# Side-chain choices in a minibinder for a DUF3757 protein

The target was a DUF3757 domain-containing protein from Enterobacteriaceae.

Target sequence: MWWSKTLILGSLAWLFSSSVFAGKVSCPPVLKEGNKTHRMNLVDVFVGPPEERASLLPDTDEKMVWTLKDSQDYAKKHNTSVFLVCQYKGTHKTATVKVPTTAQKCSAWYGDSKEELYASCE

Starting binder sequence: RRRRISIRFFLPSERQRRRLASLPPRRSGASGFPALDDDGNTLRARVTGLREVDGVLVLAVVFDDPSIPPATAVAVLEDGILDIEAVV

Folding the sequences together gives this model.
Amino acid sequence: MWWSKTLILGSLAWLFSSSVFAGKVSCPPVLKEGNKTHRMNLVDVFVGPPEERASLLPDTDEKMVWTLKDSQDYAKKHNTSVFLVCQYKGTHKTATVKVPTTAQKCSAWYGDSKEELYASCE
Amino acid sequence: RRRRISIRFFLPSERQRRRLASLPPRRSGASGFPALDDDGNTLRARVTGLREVDGVLVLAVVFDDPSIPPATAVAVLEDGILDIEAVV
């Protein structure tokens, strides 16, 4: 189990998000599955468990930004959390990240290439 | 026979609703949102229009599956959650 985790190239942000900045979490930008690597290509934000499918719409059409005030208020009222869900090209595996109650915004953006998607909440 | 597609999302504020209502019909969101058909398959949907008529929300929705025509759906907002079925 321990060796099957993505400790190598794509996993460093996960560990640092959970230990270094209590209010910041991120999607792993790459997921390893055996010898294959899968780039993140889709991000959704949910209030409540993702299986309940209460997804958030981005604040605008131009930027993948989600202001979390209303969803955090809802989550507190319903004793649940906001969740960041990361999907990867070429696999049905996902990463689901519980968003800290102190986070006020999630964002997704492309790097130097349109194939490099990143996402975080803080 | 008609297909049912379940759509659910959080739309808590009047400001967000007004933003969706003011969008051009050709754009409604950056990446869309997940939806389920009645066989349990997931697909992507996008809101292309939103109007409020007599206290209910009327949504225009398109899907990433080309075999599914655009749909109009009607729902009542409860505690910021909108849960609707599009019949296509």

All structures and effects on binding described here were computed, and none was tested experimentally.

## The binder's first two strands and the loop after strand 1

The first design, S13N/V62L, was predicted to bind better than the starting binder. In a binder loop, S13 had only grazed target D70, whereas the longer N13 hydrogen-bonded to it. Binder position 62, on strand 5, made no lasting target contact with either residue, and binder R46 gained a salt bridge to target D61. Neither replacement was tried alone, so they shared the credit and together formed the new baseline.

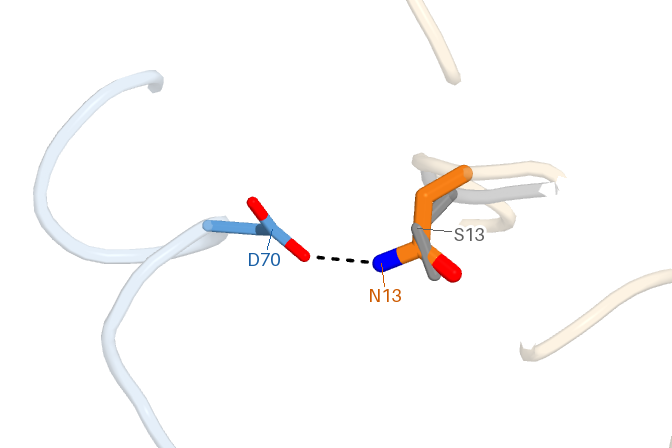
S13N beside target D70, with the old side chain gray, the new one orange and the target blue. Only one of the repeated predictions is pictured each time, with dashes for its possible hydrogen bonds; the text goes by what most predictions agree on, which may be fewer bonds.

P34Y, on strand 2, was expected to hurt considerably. Proline had rested against target D44, F46 and S55; tyrosine kept F46 but reached toward target R53 and Q87. Despite some new contacts, binder S6, R8 and R19 lost hydrogen bonds, suggesting that the large ring disturbed the surrounding fit.

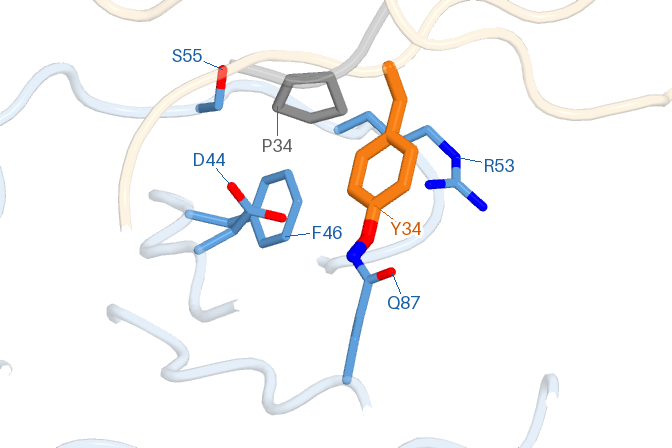
P34Y with target D44, F46, R53, S55 and Q87.

R8Y/N13R gave a far poorer predicted binder. On strand 1, Y8 still touched target R53 but lacked the hydrogen bonds that R8 had made to target E52 and S55. Binder R13 gave up the bond to target D70, despite their opposite charges. Either replacement could have been responsible.

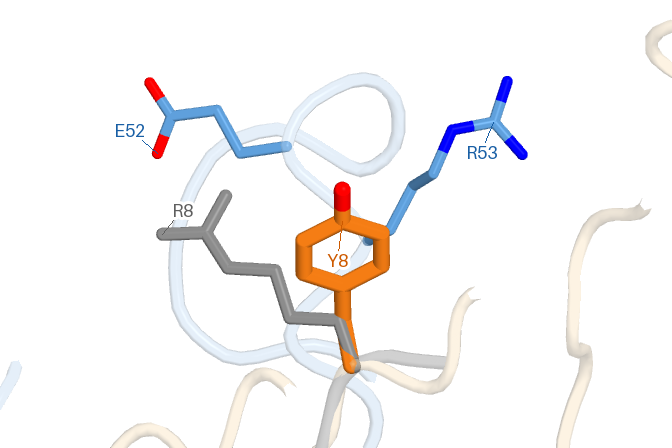
R8Y with target E52 and R53.

F9N/F10E was predicted to be strongly deleterious. On strand 1, F9 had touched target L57, while F10 nestled among target V47, L56, D70, S71 and Y74. The new design could not be placed reliably on the target. Removing both rings and bringing a negative charge near D70 plausibly undermined a hydrophobic anchor.

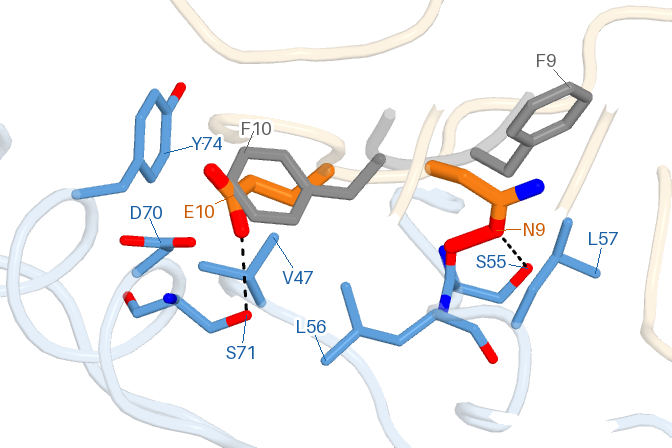
F9N/F10E with target V47, S55, L56, L57, D70, S71 and Y74.

L36V, on strand 2, was expected to help and joined the baseline. Leucine had only brushed target R53, whereas valine, a branched residue well suited to strands, settled against it. Binder R8 paired its backbone with that of target S55, and binder L11 reached target L57, although some contacts with target R53 and D61 lapsed. The benefit may have come from this wider adjustment.

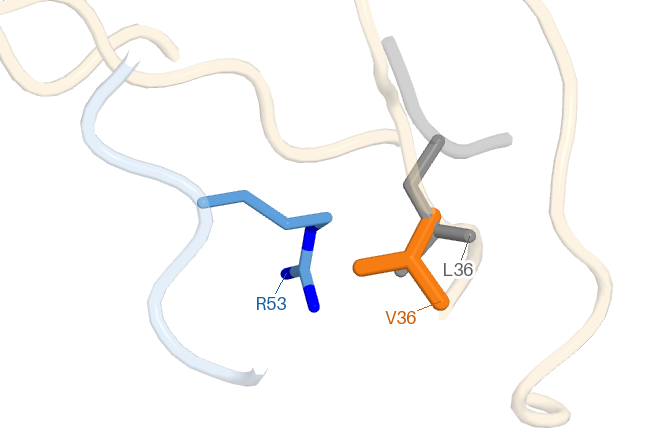
L36V beside target R53.

## Around strand 1 and the target's R53–L57 loop

The F10M/D79E design was predicted to bind worse. Methionine preserved the backbone bond to target S55 and most of the ring's contacts, but missed target V47. In a binder loop, E79 kept the hydrogen bond to target H78 and lost the salt bridge to target K77. Flexible methionine may have filled the site less well, though the two effects could not be separated.

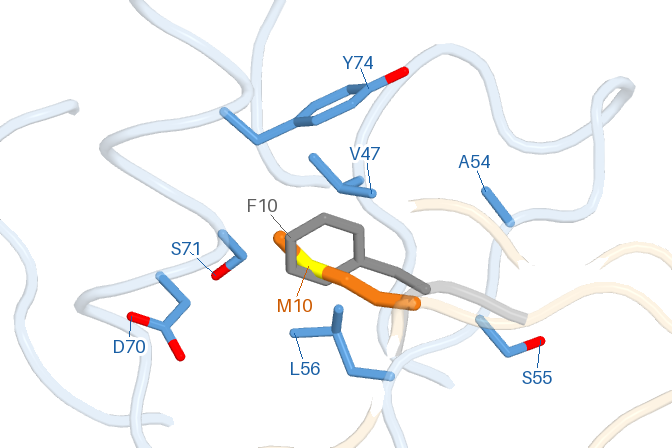
F10M among target V47, A54, S55, L56, D70, S71 and Y74.

With L11Y, in the loop after strand 1, predicted binding became much worse. Leucine had leaned on target L57, but tyrosine found no stable partner. The binder shifted, and its R8 lost backbone pairing with target S55 while its P12 left target D70. The larger ring probably did not fit the original arrangement.

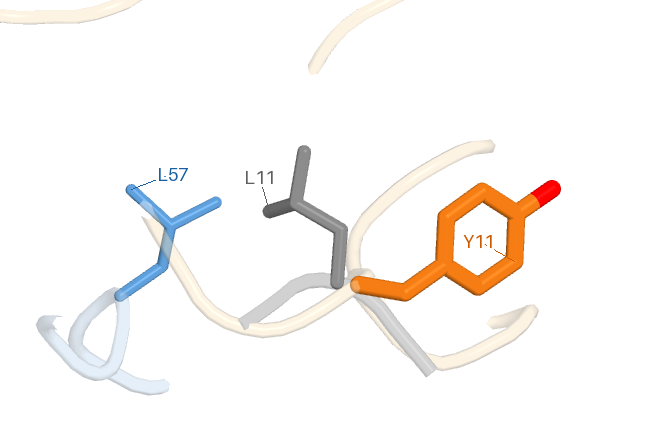
L11Y beside target L57.

F9V was predicted to be beneficial and was carried forward. Phenylalanine had contacted target L57, whereas valine merely skimmed target S55. Binder F33 gained contact with S55, but binder L11 and L20 left L57, and binder D79 lost its salt bridge. These contacts did not readily explain the gain, although valine's preference for strands may have contributed.

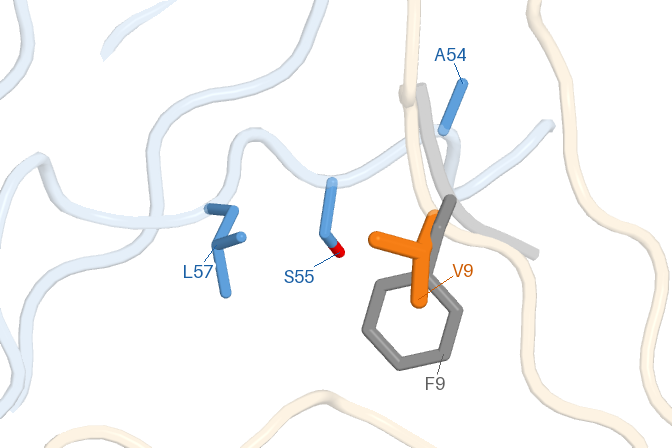
F9V with target A54, S55 and L57.

S6T, also on strand 1, was predicted to be neutral. Serine had no persistent target contact in this baseline, while threonine hydrogen-bonded to target R53 through both backbone and side chain. The added bonds brought no clear advantage, so the binder kept S6.

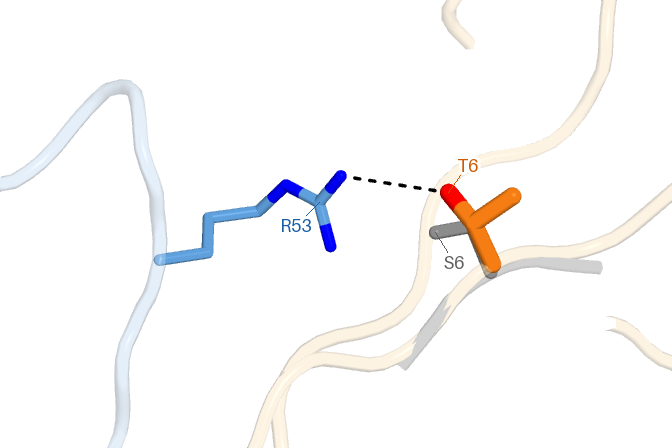
S6T beside target R53.

## Strand 2 and the loop facing target H78

F33H made a poorer predicted binder. On strand 2, phenylalanine had lain against target S55 and L57; histidine kept L57 and hydrogen-bonded to S55. Meanwhile, binder P12 and N13 lost their contacts with target D70. The new polar bond apparently did not compensate for these losses and a smaller, less hydrophobic ring.

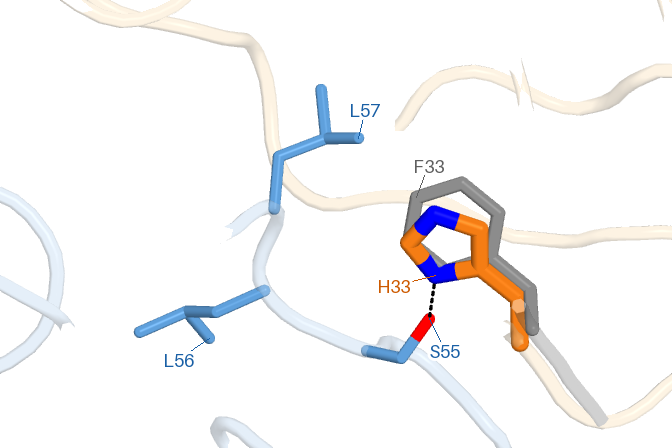
F33H with target S55, L56 and L57.

The loop replacement D79P was expected to hurt. Aspartate had hydrogen-bonded to target H78, whereas proline, whose side chain cannot do so, made no lasting target contact. The missing bond was a likely cause, perhaps together with proline's constraint on the backbone.

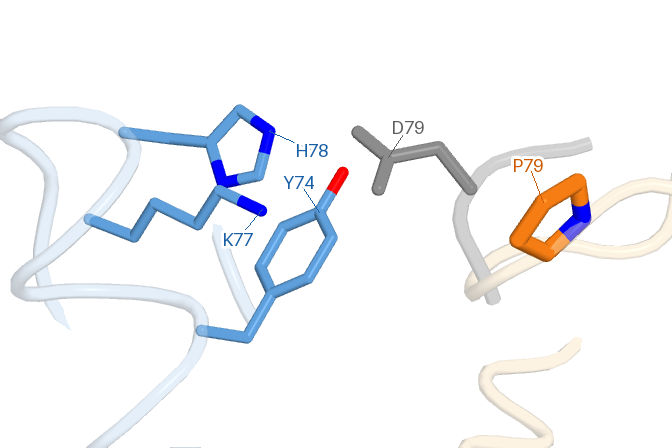
D79P with target Y74, K77 and H78.

F33Y was predicted to be deleterious. Tyrosine retained target L57 but no longer touched target S55, and new contacts from binder R8 and V9 did not offset the change. Together with the histidine design, this suggested that the site preferred a ring without polar groups.

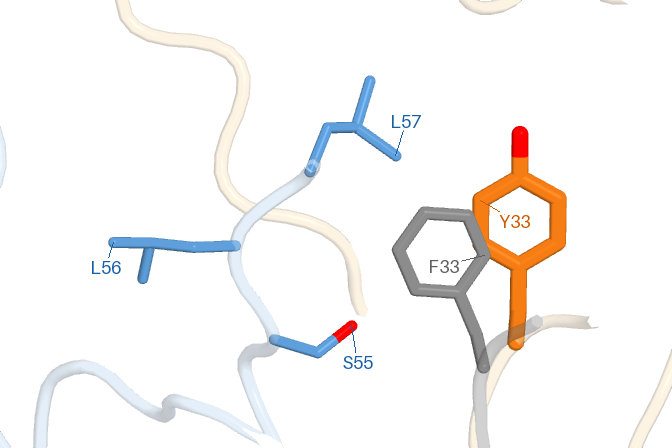
F33Y with target S55, L56 and L57.

Restoring leucine with V36L left predicted binding essentially unchanged, and valine stayed in the baseline. Both side chains now lay against target R53. Valine's earlier advantage therefore seemed to depend on context, since the binder had acquired F9V in between.

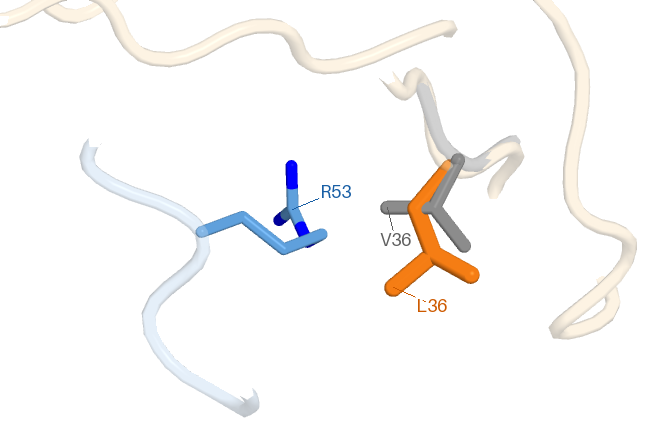
V36L beside target R53.

At the same position, V36S was predicted to bind worse. Serine lost valine's contact with target R53, and binder F33 parted from target S55, although binder R8 gained contacts. Valine and leucine both offer nonpolar surface to the hydrocarbon stem of an arginine, which small, polar serine probably could not match.

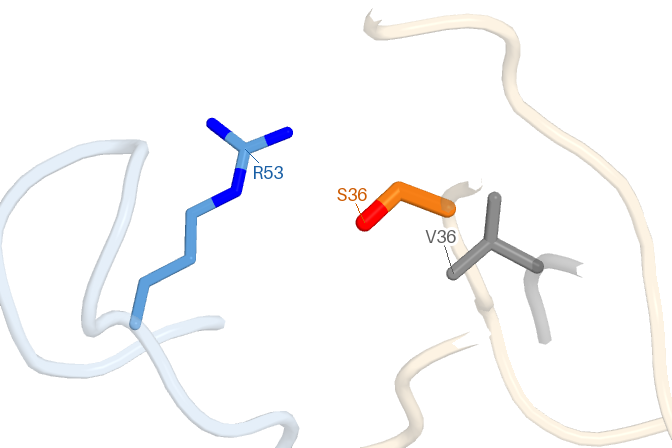
V36S beside target R53.

## Helix 1 and the loop before strand 2

G32R produced a better predicted binder and became the baseline. Glycine had been in marginal contact with target D44, and arginine formed no steady contact with the target at all. Instead, nearby binder A30 met target P58 and paired backbones with target D61, while binder S6 hydrogen-bonded to target R53. The effect appeared indirect: replacing flexible glycine may have favored a loop shape that fitted the target.

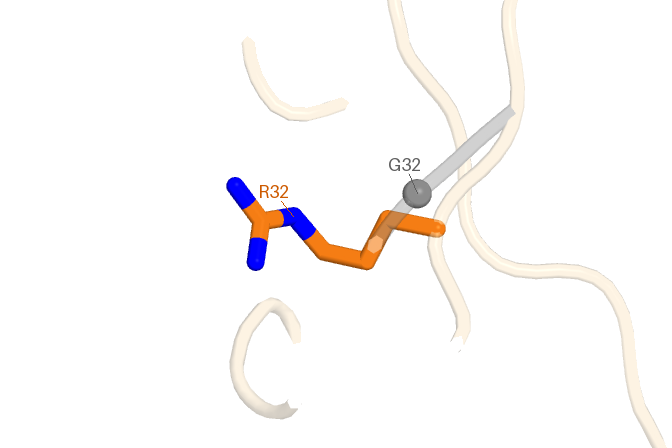
G32R, with no target residue close enough to be drawn.

R19K, on helix 1, was predicted to be neutral and was not retained. Like arginine, lysine touched target L57 and D59 and hydrogen-bonded to the D59 backbone. It lacked the bond to target P58, while binder L20 regained contact with L57. Either long, positive side chain seemed adequate.

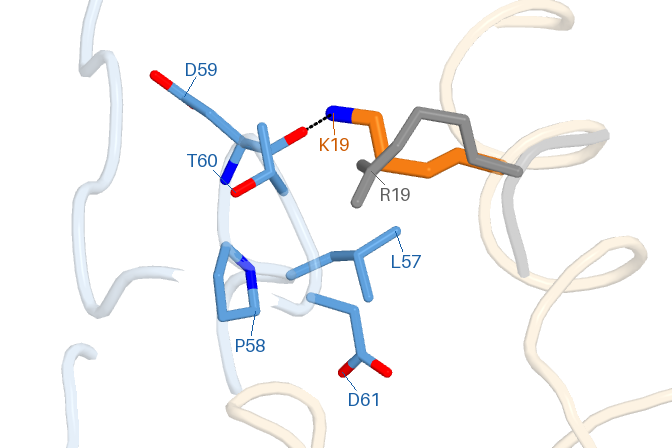
R19K with target L57, P58, D59, T60 and D61.

## The interface as a whole

The best design overall carried F9V/S13N/G32R/L36V/V62L. It was predicted to bind far better than the starting binder, with a confidently modeled interface.

Final binder sequence: RRRRISIRVFLPNERQRRRLASLPPRRSGASRFPAVDDDGNTLRARVTGLREVDGVLVLAVLFDDPSIPPATAVAVLEDGILDIEAVV

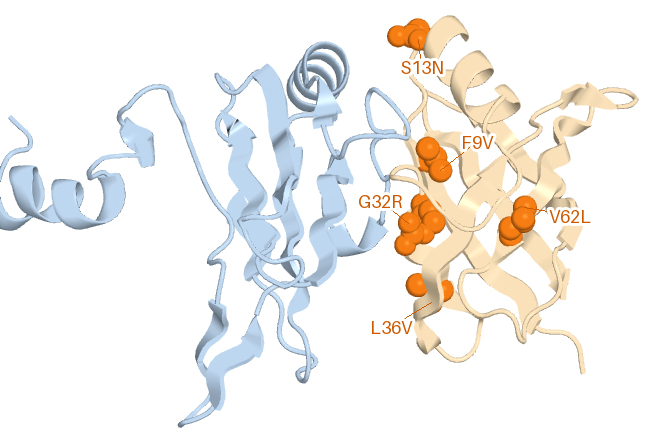
The whole final complex, with the target pale blue, the binder pale orange and side chains that differ from the start as orange spheres.

The predictions favored a binder that laid strand 1 along the target's loop, with binder R8 and F10 pairing their backbones with target S55. They also favored nonpolar side chains at key binder positions: phenylalanine at 10 among target V47, L56 and Y74, phenylalanine at 33 against target S55 and L57, compact proline at 34 beside target F46, and valine or leucine at 36 against target R53. Valine was preferred to phenylalanine at 9, and arginine to glycine at 32, apparently for indirect reasons.

Around this center, the favored designs placed binder N13 by target D70, binder D79 by target H78, and arginine or lysine at 19 by the target's D59 backbone. Binder R44 and R46 formed salt bridges with target D44 and D61, though neither binder residue was varied. The predictions argued against tyrosine at binder positions 11 and 34, polar rings at 33, serine at 36 and proline at 79. Designs that replaced binder R8 or F10 were also poorer predicted binders, but each carried a second replacement, so the case for keeping those residues rested partly on their modeled contacts.